# Mutations in a minibinder against a WapI family immunity protein

The target is a WapI family immunity protein from Deinococcus pimensis.

Target sequence: MQLQDGRVSFSLDITNYQFPQIDNDAWEADWLNIRVRLQYAEHTWTHDDPSLTTFEVQAWTDWLEDVAQHLDTFAAWRRSRLTTMIAFTEPNLCFEVLDHHPTGAPATLRVYLGLESRPPFFALLNHVGPDSNPDDVWIEFPLDGRTLRRTIDRLREQLERYPVRVGLPHIPPTT

Starting binder sequence: MKRIKDRQVAYYYDQYGFEGALKAVYLIERYRFGDEALSFEEVGEEIIKRFPELKEEYEEYKRQ

Here is the predicted structure of the unmutated complex.
Amino acid sequence: MQLQDGRVSFSLDITNYQFPQIDNDAWEADWLNIRVRLQYAEHTWTHDDPSLTTFEVQAWTDWLEDVAQHLDTFAAWRRSRLTTMIAFTEPNLCFEVLDHHPTGAPATLRVYLGLESRPPFFALLNHVGPDSNPDDVWIEFPLDGRTLRRTIDRLREQLERYPVRVGLPHIPPTT
Amino acid sequence: MKRIKDRQVAYYYDQYGFEGALKAVYLIERYRFGDEALSFEEVGEEIIKRFPELKEEYEEYKRQ
């Protein structure tokens, strides 16, 4: 999937399972090699890291679908939740949805980058406060219905190539 | 660093409700710590410690 705002971009792709030949009963069977590509003006960086599982990519896709369905009532949706962030087992990546973007888009997607996913040019980016990893950085993108649909479709395509193997037990979705 | 991440609890609750959060957090706990993982009941108690507003839902879940 890819997000772009002028000369700033974030892309994330699944390149393989971390352990493609592991048997189906092992919890490690769902770890993915995640390729992150960043552009900030003239600076580009690509990094591969086992930072997400198949079921976390699925949860992220479900979360994006929920955001897309509530763009017209976004303030009410935000008030109905404990958080507007999605966090994962590993702290490398985190996403937050904020109210409307300066470009006029109905929402903003903030991408948090930490640990091995922090680019070497992190000094040029926005830094998080002391209640997070203090060297973690973020970038933001406008988020509208078209961007959400494209992002969701790209993540679903990647999950079709690298489906959940073991997964979490069946967790019923909230209505 | 906290053992159970508040943001993960909040996310799974928002997406899947209390039972979904409890199950997901417990399984992540088991994945990370194996035989030293918190029990299912201990995970429930940690969730309520972090999110006391969920206490009635936890008590209702326990009655099932």
């Amino acid at each position: 999937m890819q997000l772009q705002d002028g000369r700033v971009s974030f892309s994330l792709d699944i390149t393989n399972y971390q352990f493609p030949q592991i048997d189906n009963d092992a919890w490690e069977a769902d770890w993915l090699n995640i390729r992150v590509r960043l552009q900030y003006a003239e600076h580009t960086w690509t990094h591969d890291d086992p930072s997400l599982t198949t079921f976390e990519v699925q949860a992220w896709t479900d979360w994006l679908e929920d955001v897309a369905q509530h763009l017209d009532t976004f303030a009410a949706w935000r008030r109905s939740r404990l958080t507007t962030m999605i966090a994962f087992t590993e702290p490398n990546l985190c996403f937050e949805v904020l109210d409307h973007h300066p470009t006029g888009a109905p929402a903003t997607l903030r991408v948090y980058l930490g640990l091995e996913s922090r680019p070497p040019f992190f000094a040029l980016l926005n830094h998080v406060g002391p209640d997070s990893n203090p060297d973690d950085v973020w970038i933001e993108f406008p988020l509208d219905g078209r961007t959400l649909r494209r992002t969701i479709d790209r993540l679903r395509e990647q999950l079709e190539r690298y489906p959940v193997r073991v997964g979490l037990p069946h967790i019923p979705p909230t209505t | 660093m906290k053992r159970i991440k508040d943001r993960q609890v909040a996310y799974y609750y928002d997406q899947y409700g209390f039972e979904g959060a409890l199950k997901a957090v417990y399984l992540i706990e088991r994945y990370r710590f194996g035989d030293e993982a918190l029990s299912f009941e201990e995970v429930g108690e940690e969730i309520i410690k972090r999110f006391p507003e969920l206490k009635e839902e936890y008590e209702e879940y326990k009655r099932q």

Every structure and every change in binding described here is computed, not measured.

## F to Y at position 40

The modeled complex suggests that F to Y at position 40 leaves binding about the same as in the starting design. Neither side chain, in the binder's third helix, keeps a steady contact with the target, so the added hydroxyl has no evident partner there. The starting sequence remains the working design.

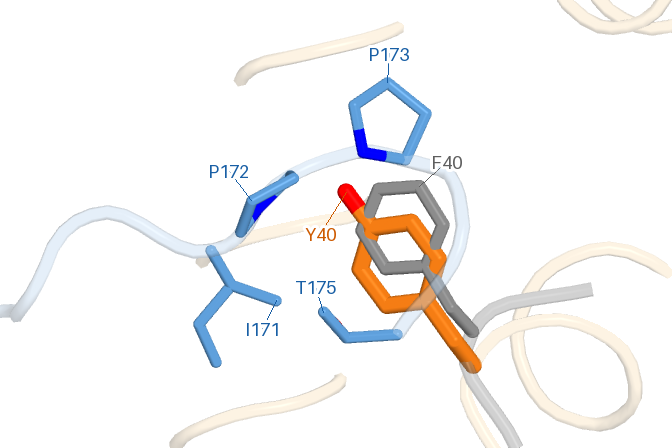
F to Y at position 40, with the old side chain in gray, the new one in orange and target residues I171, P172, P173 and T175 in blue. In every panel, a dashed line is a polar contact in that particular model; the description keeps to bonds found in a majority of the models.

## Y to I at position 11

When Y to I at position 11 is introduced, predicted binding weakens. In the binder's first helix, Y11 rests against target A59, W63 and I86 and hydrogen bonds to the backbone of A59. Isoleucine lacks both the ring and the hydroxyl, which may explain the loss, although this variant cannot be placed reliably on the target. Tyrosine stays.

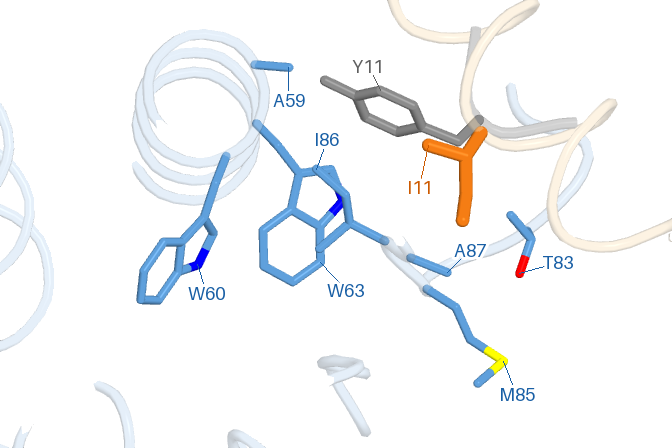
Y to I at position 11, with target residues including A59, W63 and I86.

## D to E at position 14

After D to E at position 14, the modeled interface is plausibly less stable. D14, also in the binder's first helix, lies against target R81 and L82, forming a salt bridge with R81 and hydrogen bonds to the backbone of L82 and T83. Glutamate keeps the charge but may be too long for this arrangement; its pose is too uncertain to tell. The mutation is dropped.

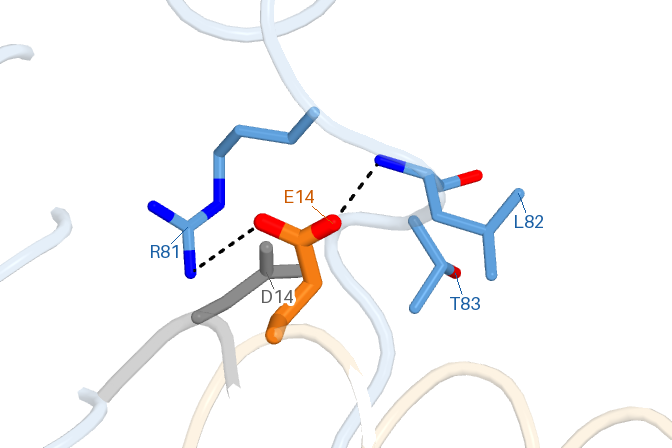
D to E at position 14, with target R81, L82 and T83.

## K to Y at position 5

The predicted change in binding for K to Y at position 5 is a large increase. K5, in the loop before the binder's first helix, only grazes the target stretch from F88 to P91, whereas tyrosine settles against target P91, N133 and P134. Aromatic rings often pair well with proline, and a ring probably suits this surface better than a flexible, charged chain.

The binder also shifts. Its R7 gains a hydrogen bond to the backbone of target P91 and a salt bridge with target D136, and its Q8 bonds to the backbone of target T89, while its L27 leaves target P169. Part of the benefit may come from these new polar contacts. This variant becomes the working design.

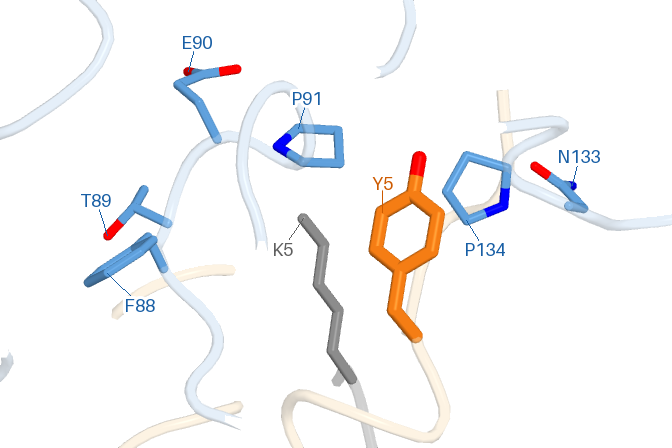
K to Y at position 5, with target F88 through P91, N133 and P134.

## F to Y at position 51

F to Y at position 51 is predicted to make a looser binder than the working design. Either ring in this binder loop touches target L82, but the hydroxyl adds no hydrogen bond to the target, and binder L27 loses contact with target W27. A polar group may be unwelcome beside the leucine, and F51 is retained.

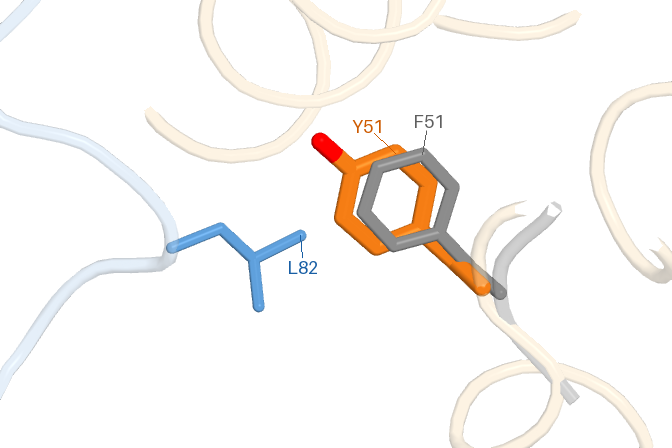
F to Y at position 51, with target L82.

## Y to D at position 11 and D to E at position 14

Modeling suggests that Y to D at position 11, together with D to E at position 14, greatly loosens binding. In the working design, Y11 now contacts only target I86, while D14 still holds the target loop from R81 to T83. The variant has no reliable pose. A charge beside the hydrophobic I86 and a longer acid at the loop could both contribute, and neither is kept.

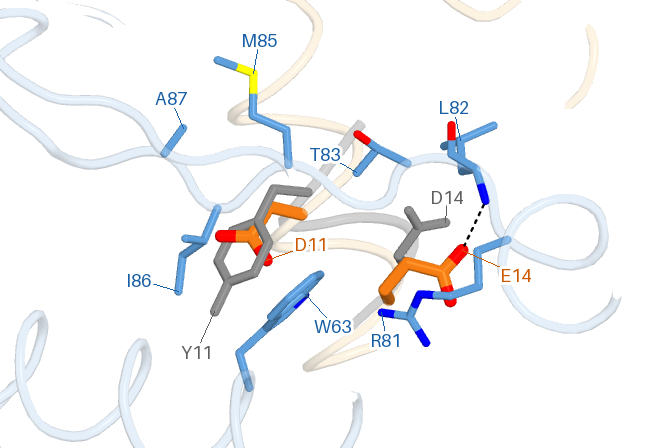
Y to D at position 11 and D to E at position 14, with target residues including R81, L82, T83 and I86.

## E to I at position 19

When E to I at position 19 is introduced, computed binding is essentially unchanged. This site in the binder's second helix makes no lasting target contact with either residue, so a hydrophobic side chain apparently has nothing to gain. Binder Y5 loses target P134 at no evident cost. The working design keeps glutamate.

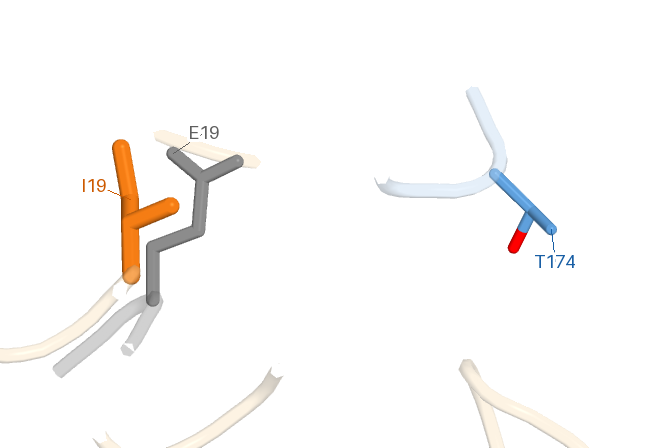
E to I at position 19, with target T174.

## D to E at position 14 in the Y5 background

The predicted interface after D to E at position 14, now made alone in the design carrying Y5, is far less stable. Glutamate preserves the packing against target R81 and L82, the salt bridge and the bond to the L82 backbone, but loses the bond to the backbone of target T83. Charge therefore seems insufficient: the shorter aspartate probably places its carboxylate where the loop's backbone can best engage it. D14 stays.

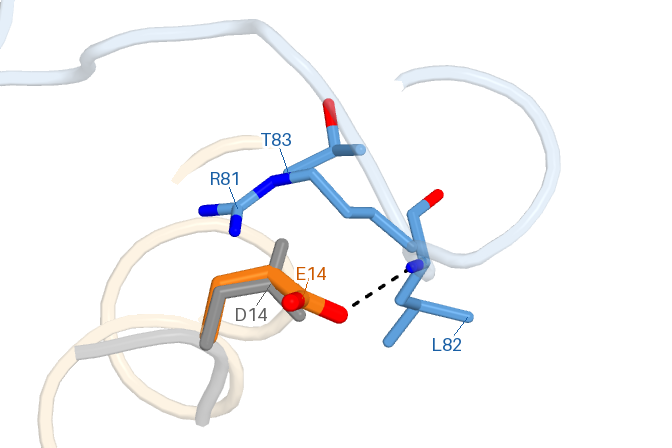
D to E at position 14, shown with target R81, L82 and T83.

## A to M at position 24 and L to F at position 27

For A to M at position 24 combined with L to F at position 27, the computed change in binding is an increase. Both sit in the binder's second helix. A24 scarcely reaches target H170, whereas methionine extends to target L168 and I171. F27 keeps the leucine's contacts with target W27 and L168 but gives up P172.

Elsewhere, binder M1 meets target L115, and binder Y31 moves its hydrogen bond from target W31 to E90. The larger nonpolar side chains plausibly cover this hydrophobic patch better, although neither mutation can be credited alone. Both enter the working design.

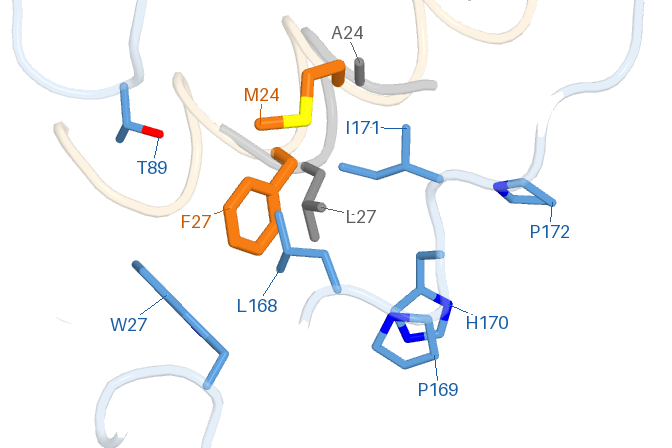
A to M at position 24 and L to F at position 27, with target residues including W27, L168 and I171.

## R to Y at position 7 and Y to L at position 11

R to Y at position 7 with Y to L at position 11 is expected to make a much looser binder. Tyrosine at 7, in the first helix, still lies against target M85 and A87, but lacks arginine's contact with C94, its bond to the P91 backbone and its salt bridge with D136. Binder L11 touches target W63 as well as I86.

The binder shifts, gaining contacts with target F55 and D62 while its M1, Y5 and Q8 lose those with target L115, P91 and T89, respectively. Losing arginine's polar interactions is a plausible cost, but cannot be separated from the change at 11. Both mutations are discarded.

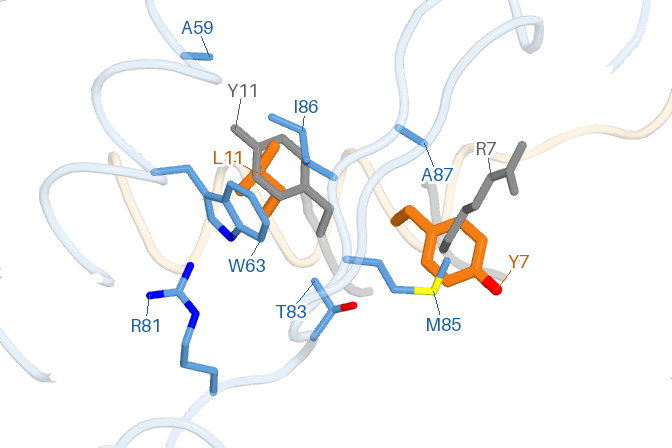
R to Y at position 7 and Y to L at position 11, with target residues including W63, M85, I86 and A87.

## A to K at position 10

The modeled complex suggests that A to K at position 10 makes little difference to binding. Lysine in this first-helix site meets target L82 and T83 as alanine does, presumably through its aliphatic stem, and forms no salt bridge. Binder Y31 loses its bond to target E90, and binder F51 leaves target L82, without a clear penalty. Alanine is retained.

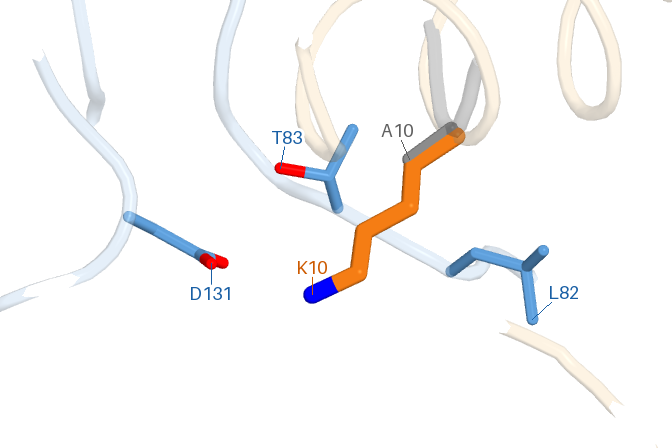
A to K at position 10, with target L82, T83 and D131.

## Y to F at position 11

When Y to F at position 11 is introduced into the working design, binding is predicted to weaken. Phenylalanine adds target A59 and W63 to the existing contact with I86, but the pose shifts: binder M1 leaves target L115, and binder Y5 and R7 lose their hold on target P91. The hydroxyl thus appears to matter, perhaps for how the binder is seated, even though it makes no hydrogen bond to the target in the working design. Y11 stays.

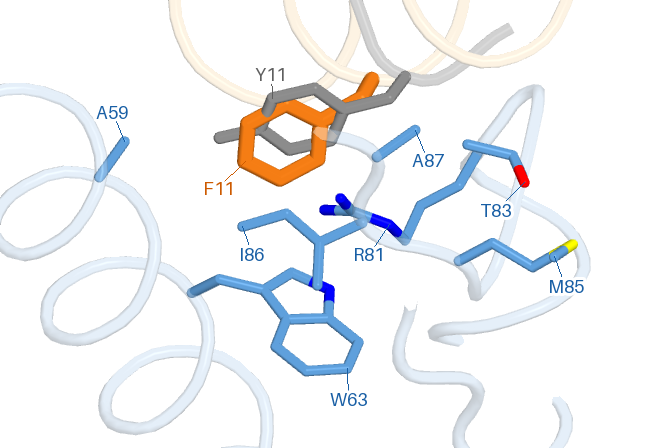
Y to F at position 11, with target residues including A59, W63 and I86.

## K to N at position 2 and F to Y at position 27

After K to N at position 2 and F to Y at position 27, the modeled interface is plausibly less stable. K2, in the binder's opening loop, brushes target N133, while asparagine has no steady partner. Binder Y27 keeps target W27 and L168, adds F55 and P169, and hydrogen bonds to W31.

In the shifted pose, binder Y11 regains target A59 and W63, but the contacts of binder M1, Y5 and R7 with target L115 and P91 are lost. These losses may outweigh the gains, though the responsible mutation is not isolated. Neither is carried forward.

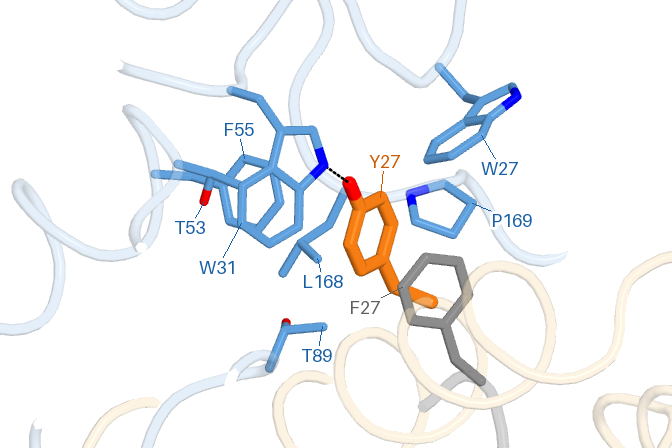
F to Y at position 27, with target residues including W27, W31, F55 and L168.

## F to Y at position 40 in the Y5, M24 and F27 background

The predicted change in binding for F to Y at position 40 in this later design is negligible. As before, neither ring engages the target steadily, suggesting that the site remains outside the interface. The working design is unchanged.

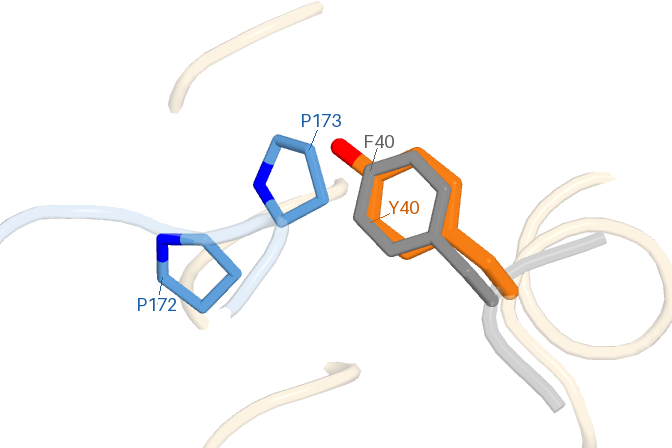
F to Y at position 40, with target P172 and P173.

## Y to I at position 11 in the Y5, M24 and F27 background

Y to I at position 11 is predicted to give a far looser binder than the working design. Isoleucine touches target M85 and A87 in addition to I86, and the binder shifts to make new contacts with target F55, D62 and W63. Once more, binder M1 loses target L115, and binder Y5 and R7 lose target P91. A short, beta-branched residue may seat the helix poorly, and the mutation is dropped.

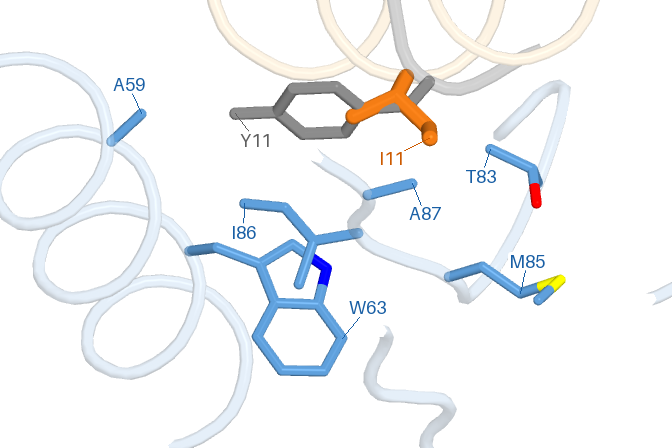
Y to I at position 11, with target residues including M85, I86 and A87.

## Y to F at position 5

The modeled complex suggests that Y to F at position 5 loosens binding. Tyrosine lies against target P91 and N133, but phenylalanine holds no steady contact. Binder M1, R7 and Q8 also lose contacts with target L115, P91 and A87, respectively, although binder Y31 regains its bond to target W31. A ring alone appears insufficient. The hydroxyl may suit this partly polar site, but no hydrogen bond explains its effect. Y5 is kept.

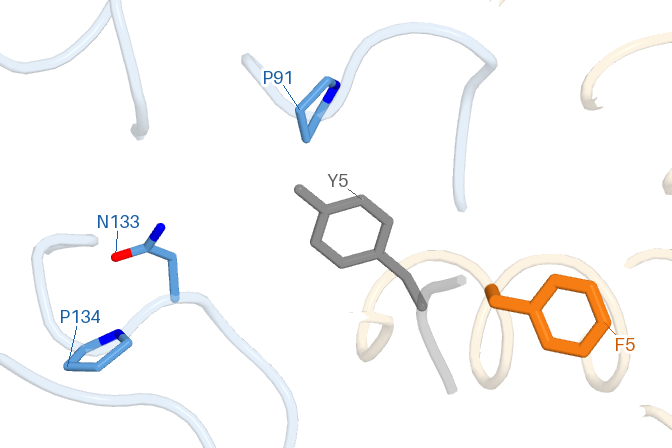
Y to F at position 5, with target P91, N133 and P134.

## D to E at position 6 and Y to Q at position 31

When D to E at position 6 and Y to Q at position 31 are introduced together, predicted binding is weakened. Neither acid at 6, in the first helix, contacts the target steadily. Binder Y31, in the second helix, rests against target W27, W31 and T89 and bonds to E90, whereas glutamine retains only W27. Binder M1, Y5 and R7 also lose contacts. Removal of the ring is the likelier cause, but it is not tested alone. Neither mutation is kept.

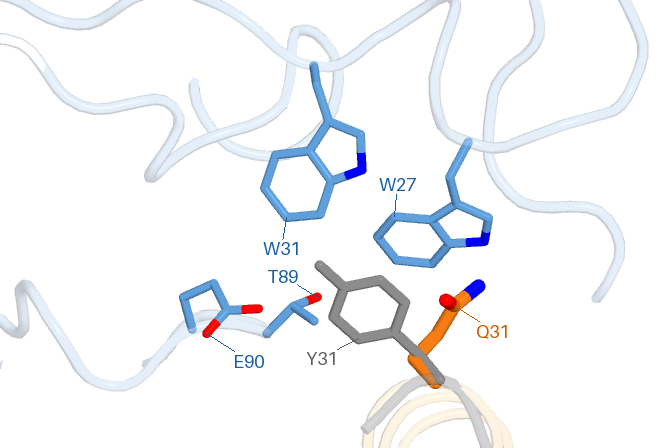
Y to Q at position 31, with target W27, W31, T89 and E90.

## The design carrying Y5, M24 and F27

The best design overall combines K to Y at position 5, A to M at position 24 and L to F at position 27. It is predicted to bind far better than the starting design, and its interface is modeled with confidence.

Final binder sequence: MKRIYDRQVAYYYDQYGFEGALKMVYFIERYRFGDEALSFEEVGEEIIKRFPELKEEYEEYKRQ

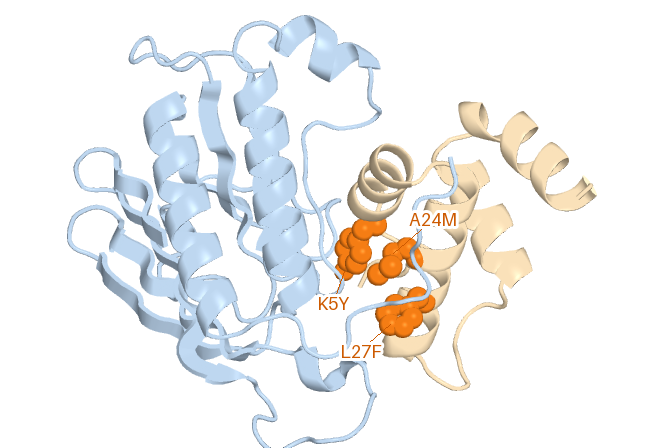
The whole final complex, with the target in pale blue, the binder in pale orange and the side chains that differ from the start as orange spheres.

## What the predictions favor

The predictions favor a binder whose opening loop and first helix grip the target loop from R81 to P91. They prefer tyrosine at 5, against target P91 and N133, tyrosine at 11, against target I86, and the short aspartate at 14, which engages target R81 and the neighboring backbone. Binder R7 and Q8 add backbone hydrogen bonds, and R7 pairs with target D136, although neither is tested alone.

On the second helix, they favor large nonpolar residues at 24 and 27, facing target W27, L168 and I171, and probably tyrosine at 31, beside target W27, W31 and E90. These preferences rest on paired mutations. The substitutions tried at binder positions 10, 19 and 40 make little difference.

The predictions argue against lengthening the acid at 14, replacing tyrosine at 5 or 11 even with phenylalanine, and adding a hydroxyl at 51. They also disfavor variants that gain packing around target F55 or W63 while giving up the binder's hold on target P91.